Minibinder variants against a Burkholderiales GNAT family N-acetyltransferase

The target was a GNAT family N-acetyltransferase from Burkholderiales.

Target sequence: MMNNLKFVNAHSPEWSEIAMSMTRDYFHWMNGEIEKTCSFSISDVVGMPLDQYITTAANEICPKDPSAAKYYLLVDDGTAVAMGGWRTLPSGDAEVVRIYTKPEYRGRGMGSMTMQRLIEDVRQAGFKKLKLDTGIFMKDAQAMYASHGFSACSAYEGAEPPAALLPYWLFMELDLS

Starting minibinder: SEAARRARIRRLRREIRRVEEAIRVYQRIIAKNKDSTDPKDRKKYERAKKLLAEQKAVRADLRRQLREAE

Predicted complex (target, then binder):
Amino acid sequence: MMNNLKFVNAHSPEWSEIAMSMTRDYFHWMNGEIEKTCSFSISDVVGMPLDQYITTAANEICPKDPSAAKYYLLVDDGTAVAMGGWRTLPSGDAEVVRIYTKPEYRGRGMGSMTMQRLIEDVRQAGFKKLKLDTGIFMKDAQAMYASHGFSACSAYEGAEPPAALLPYWLFMELDLS
Amino acid sequence: SEAARRARIRRLRREIRRVEEAIRVYQRIIAKNKDSTDPKDRKKYERAKKLLAEQKAVRADLRRQLREAE
Repeated sequence: MMNNLKFVNAHSPEWSEIAMSMTRDYFHWMNGEIEKTCSFSISDVVGMPLDQYITTAANEICPKDPSAAKYYLLVDDGTAVAMGGWRTLPSGDAEVVRIYTKPEYRGRGMGSMTMQRLIEDVRQAGFKKLKLDTGIFMKDAQAMYASHGFSACSAYEGAEPPAALLPYWLFMELDLS
Repeated sequence: SEAARRARIRRLRREIRRVEEAIRVYQRIIAKNKDSTDPKDRKKYERAKKLLAEQKAVRADLRRQLREAE
């Protein structure tokens, strides 16, 4: 019965600490999946403590120009349940970043709703392509991306995954024409 | 065309740099875990050795393609 979902600006004063907490949850979850898949931690690959890496990565996604990047939380009656954003790549294409749904809210279409909002944004802004990266272990996410029309593509300039993790990564793109 | 050839050369050089970056990381992981008896470190060591061999093969093929394009 409670289906009162809205998107909020993750960088607003009200939401920024919650967004950072969810970003930490995202990276800790991803680190666990990487360890299961390839035995490495993120720390092994990047050569720094995970929490330091998370702070650096979060600052790199911080939107300085709202026409060039946006970052949302999806909120259910005051509780943040998912996040996602987009940024501009060096090519001029858009890229999905930090798309994540809290485990207890998975399987309810929250990721698809977040993706739809991002697609609407980048289409309205006039981008020609929307790109993303995803670990091979993220099977449900890959299925959701395919359902929105994404298809496989080559690694692109500005992609975030470190070179040592690329054997465990996929890249996808959506034509926005 | 000459523009297409130059673009291919630039792409191949970027790919080689990525592979060389990955090789350096795998070598560091191998060195760090070489003498550890911890089972988790043994897994990291063995995985990095396998990936190092695979990436060296990828590098050799990319270097061949670059020589052909130049």

All structures and binding outcomes described here were predicted by computation, and none was measured.

The first variant, R18->N in helix 1 of the binder, was favored by the calculation. The arginine had only grazed target residues A155, Y156, E157, A163 and L166, whereas the asparagine packed against L166. A short, neutral side chain may have fitted this spot better than a long, flexible one that settled on nothing. This variant became the parent.

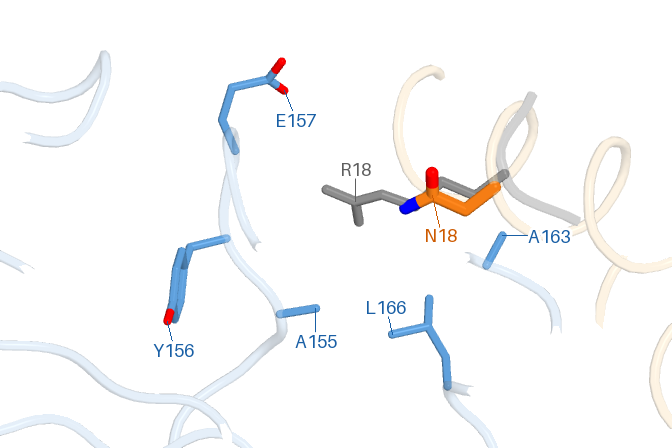
R18->N with target residues A155, Y156, E157, A163 and L166, showing the old side chain in gray, the new one in orange and the target's residues in blue. These views use one predicted model apiece and draw its polar contacts as dashes; the discussion ignores those that don't recur across predictions.

With K44->R in binder helix 2, computed binding went down. The lysine had packed against target S39, F40 and D44 and formed a salt bridge with D44. Arginine kept the salt bridge but lost the packing, which suggested that the fit of the lysine mattered as well as its charge. The parent kept K44.

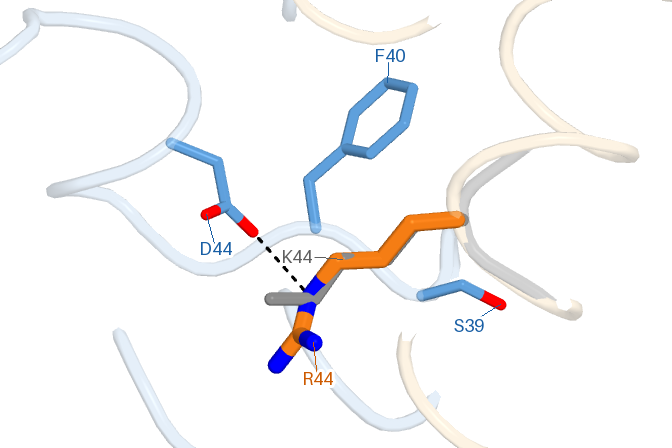
K44->R with target residues S39, F40 and D44.

E70->Q, in the loop at the binder's C-terminus, left predicted affinity about the same. Neither side chain made lasting contact with the target, so removing the negative charge had little to act on. The mutation was not carried forward.

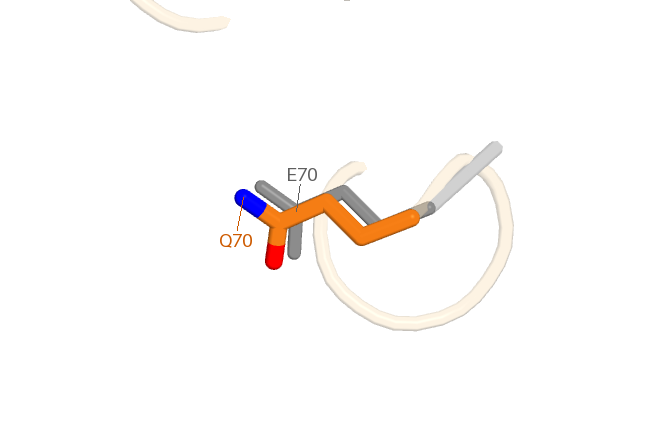
E70->Q, with no target residue near enough to be drawn.

The helix 1 mutation I29->E gave a far poorer predicted binder. The isoleucine had rested against target F40, and with glutamate the complex could no longer be modelled with confidence, so its contacts could not be read. A carboxylate was probably a bad match for a spot beside an aromatic ring and close to the target's acidic D44. I29 stayed.

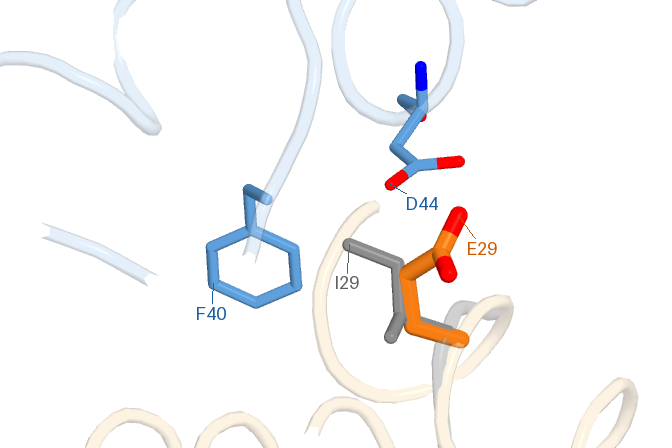
I29->E with target residues F40 and D44.

Predicted affinity was much lower for L51->K in helix 2. The leucine had packed against target F40, P167 and Y168, while the lysine only brushed Y168. Elsewhere, binder R47 gained a hydrogen bond to the backbone of target C38, and binder R14 lost its packing on target E157. The likely cost was that lysine left this patch of rings almost uncovered and formed no bond there in exchange. The leucine was retained.

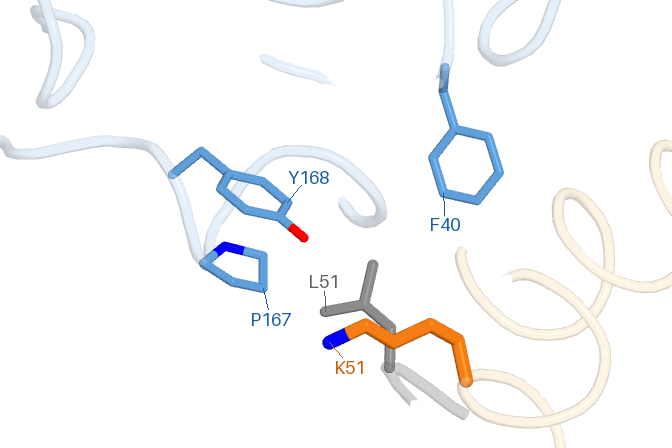
L51->K with target residues F40, P167 and Y168.

R47->F, also in helix 2, was disfavored by the calculation. The arginine had packed on target C38 and F40, and the phenylalanine touched both of these and Y168 too. In helix 1, binder R14 gained packing on target Y156 and a hydrogen bond to the backbone of A155, and binder R17 formed a salt bridge with target E157. Binder L51, however, came off target P167. These mostly added contacts did not readily explain the result, though a rigid ring may have disturbed the neighboring leucine. The mutation was dropped.

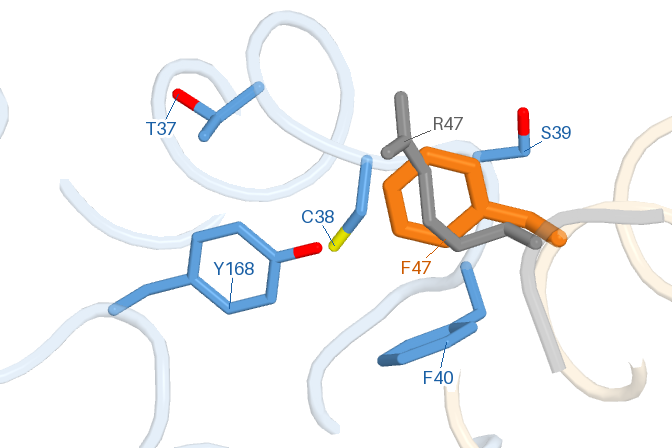
R47->F with target residues T37, C38, S39, F40 and Y168.

Computed binding fell steeply with A22->V in helix 1. Valine packed on target A163 and A164, as alanine had, but other parts of the helix lost their hold. Binder Y26 lost its hydrogen bond to the backbone of target A164, and binder R14 and N18 no longer packed on target E157 and L166, respectively. Binder R47 gained a hydrogen bond to the target's C38 backbone. The branched side chain was probably too large for this close approach and nudged helix 1 away. A22 was kept.

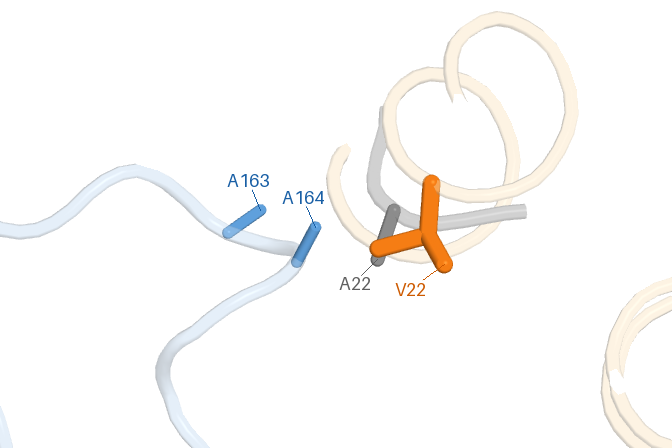
A22->V with target residues A163 and A164.

L51->G was expected to reduce affinity greatly. With no side chain at this helix 2 position, the packing on target F40, P167 and Y168 disappeared, and a new hydrogen bond from binder R47 to the backbone of target C38 did not compensate. As with lysine, leaving the patch unengaged seemed to be the problem, and glycine may also have weakened the helix. The parent was unchanged.

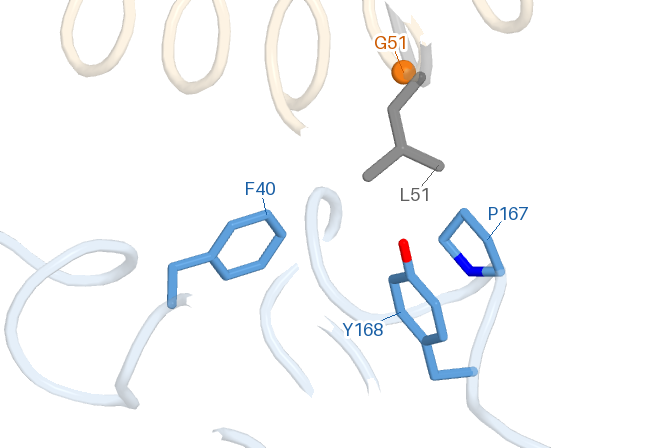
L51->G with target residues F40, P167 and Y168.

Y26->F in helix 1 made a poorer predicted binder. Phenylalanine preserved the tyrosine's packing on target F40 and A164 but, lacking the hydroxyl, could not hydrogen bond to the A164 backbone. Binder R47 again picked up a bond to the backbone of target C38. Since the two side chains differ only by the hydroxyl, the result pointed to its hydrogen bond as a useful part of the interface. Tyrosine remained in place.

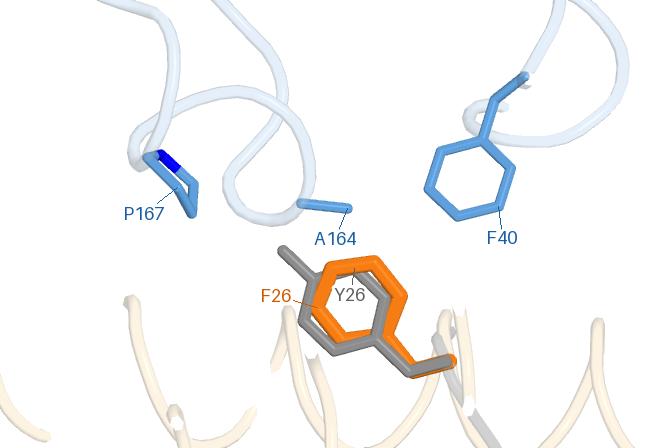
Y26->F with target residues F40, A164 and P167.

For L51->D, computed binding was essentially unchanged. Aspartate gave up the leucine's packing on target F40 and P167, but it still packed on Y168 and also formed a hydrogen bond to it. That bond plausibly offset the lost nonpolar contact. Read alongside lysine and glycine, this suggested that position 51 needed a firm contact with the patch, which could be either hydrophobic or polar. The parent kept its leucine.

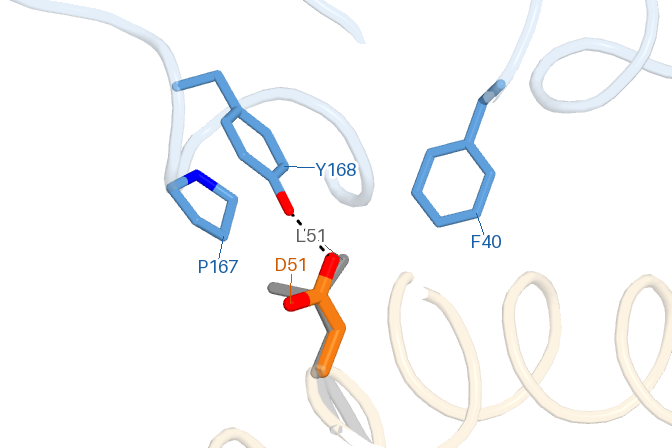
L51->D with target residues F40, P167 and Y168.

The calculation disfavored Y26->W. Tryptophan packed on target F40 and A164 but, like phenylalanine, made no hydrogen bond to the A164 backbone. Binder N18 gained contact with target A163, while binder R14, A22 and L51 lost their packing on target E157, A163 and P167, respectively. The larger ring may have shifted both helices, adding to the cost of the missing bond. It was not adopted.

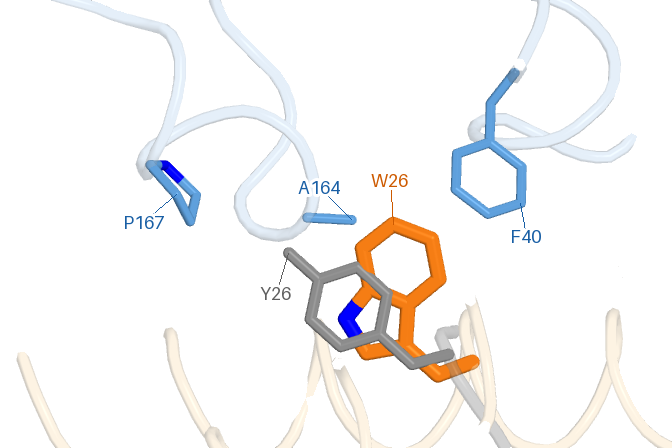
Y26->W with target residues F40, A164 and P167.

A48->L in helix 2 lowered predicted affinity. Both alanine and leucine packed on target F40, so the extra bulk reached no new partner, and the adjacent binder residue R47 lost its own packing on F40. The space around that ring appeared to be full already, with a larger side chain only crowding its neighbor. The alanine stayed.

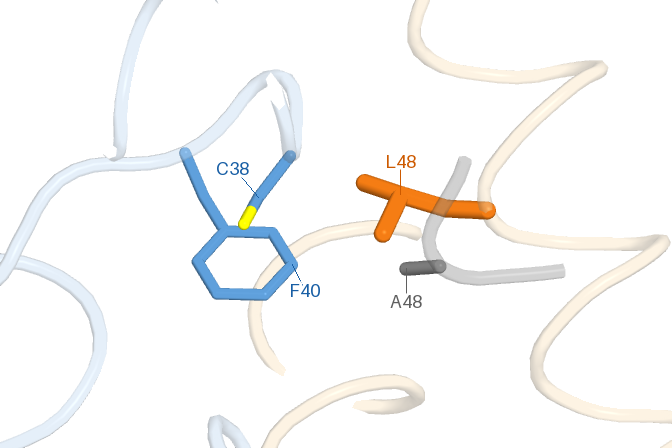
A48->L with target residues C38 and F40.

R14->K in helix 1 was expected to reduce affinity. Arginine had packed against target E157, whereas lysine scarcely reached it, and binder N18 lost its packing on target L166. Both side chains are positively charged, so the difference probably lay in shape, with the flat guanidinium group offering more surface to lay against the target's loop. The lysine was not kept.

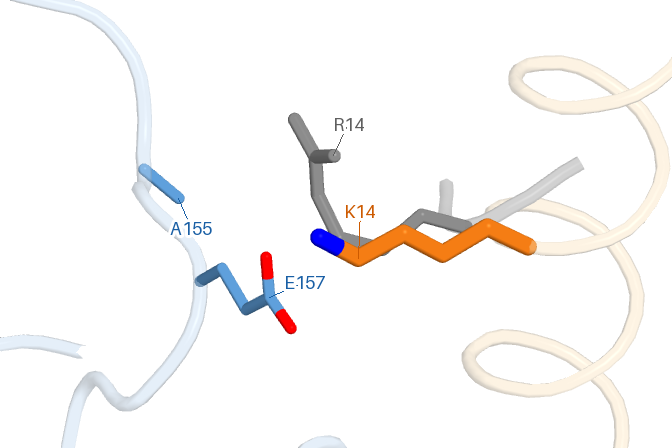
R14->K with target residues A155 and E157.

The calculation rated R47->S about level with the parent. Serine still packed on target F40 and replaced the arginine's packing on C38 with a hydrogen bond to that residue's backbone. Binder R14 also gained a hydrogen bond to the backbone of target A155. Neither length nor positive charge seemed essential at this helix 2 position. Arginine and serine can both donate hydrogen bonds, which may have been why they suited it better than phenylalanine. R47 remained in the parent.

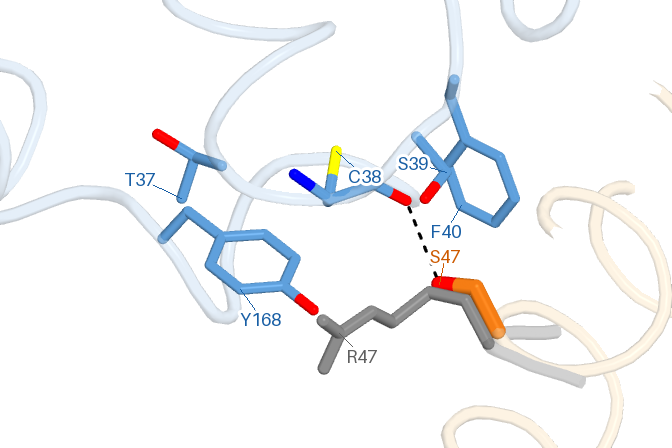
R47->S with target residues T37, C38, S39, F40 and Y168.

Predicted affinity was higher with R14->F. Where the arginine had packed only on target E157, the phenylalanine lay across A155, Y156 and E157, and binder R17, a turn further along helix 1, formed a salt bridge with E157. Together with the lysine result, this suggested that the target's loop rewarded a broad, flat side chain at position 14 more than a positive charge. The ring may also have left E157 free to pair with R17. This variant, which also carried N18, became the parent.

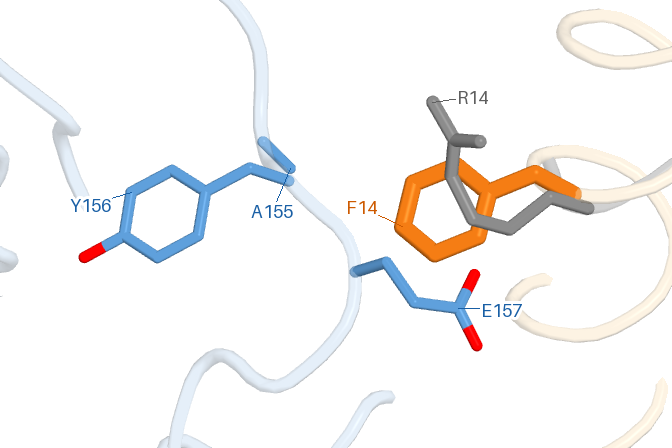
R14->F with target residues A155, Y156 and E157.

R6->Q, near the start of helix 1, made no real difference to computed binding. Neither arginine nor glutamine held any contact with the target, consistent with a position outside the interface. The parent kept R6.

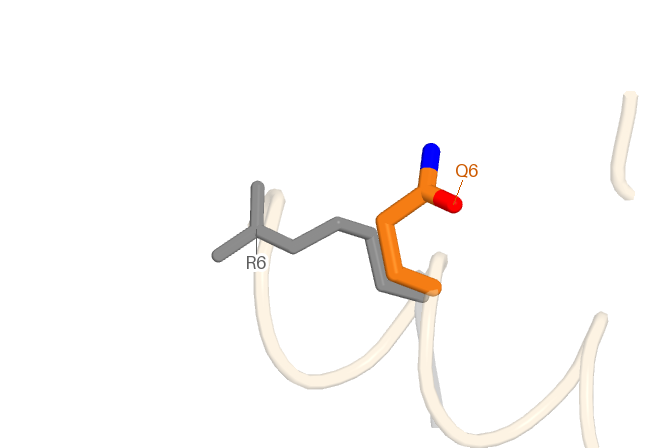
R6->Q, with no target residue close enough to be shown.

E20->D was about neutral in the calculation. Although it lay among the contacting residues of helix 1, position 20 did not engage the target with either acidic side chain, so shortening it probably mattered little. The mutation was left out.

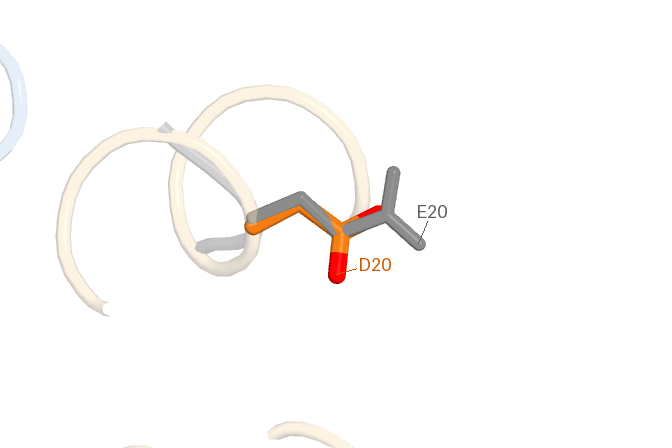
E20->D, with no target residue within drawing range.

Y26->W, this time made on the parent carrying F14, gave a poorer predicted binder. Tryptophan again kept the packing on target F40 and A164 and lost the hydrogen bond to the A164 backbone. Binder A22 gained packing on target A164, but binder R47 lost a hydrogen bond to the backbone of target T37, and binder L51 came off target P167. The missing A164 bond was common to every replacement of Y26, making it the likeliest cause. The tyrosine was retained.

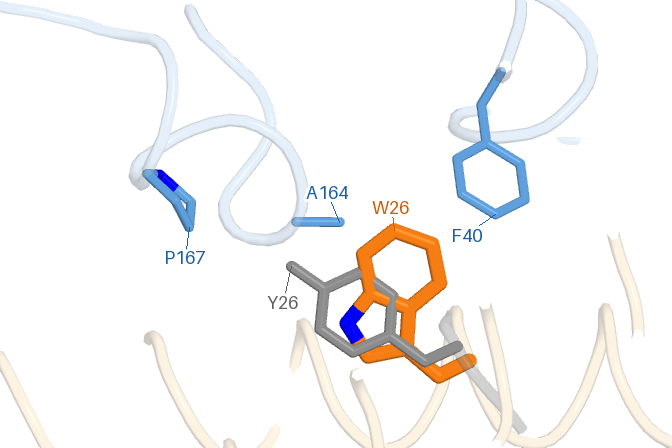
Y26->W in the F14 parent, with target residues F40, A164 and P167.

The best design overall carried R14->F and R18->N. It was a better predicted binder than the starting design, and its interface was modelled with confidence.

Final sequence: SEAARRARIRRLRFEIRNVEEAIRVYQRIIAKNKDSTDPKDRKKYERAKKLLAEQKAVRADLRRQLREAE

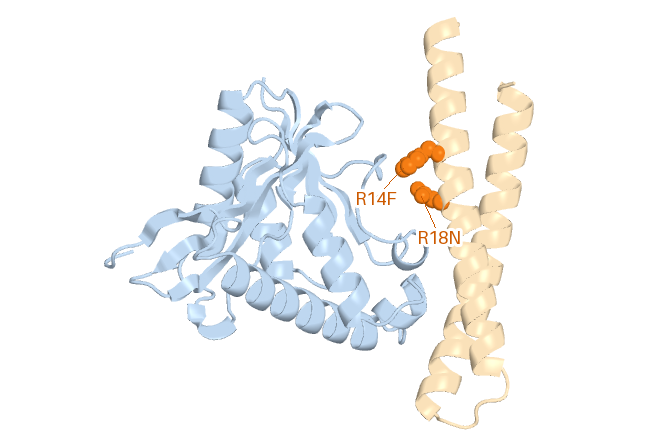
The whole final complex, with the target in pale blue, the binder in pale orange and the side chains that differ from the start as orange spheres.

Taken together, the predictions favored a binder that closely surrounded target F40, using Y26 and I29 from helix 1 and K44, R47, A48 and L51 from helix 2. They preferred tyrosine at 26, able both to pack and to hydrogen bond to the backbone of target A164, and nonpolar isoleucine over glutamate at 29. Lysine suited 44, where it combined packing with a salt bridge to target D44. Position 47 accepted polar arginine or serine. Position 51 needed to engage the target's F40, P167 and Y168 patch, through either leucine's packing or aspartate's bond to Y168.

Along helix 1, the predictions favored an aromatic ring at 14 against target A155 to E157, a compact asparagine at 18 against target L166, and alanine at 22 against target A163. Binder R17, E21, V25 and R28 also contacted the target in the final model but were never varied, and the mutations at 6, 20 and 70 had little effect. The calculation argued against extra bulk at 22 or 48, a negative charge at 29, phenylalanine or tryptophan at 26, arginine at 44, phenylalanine at 47, lysine at 14, and lysine or glycine at 51.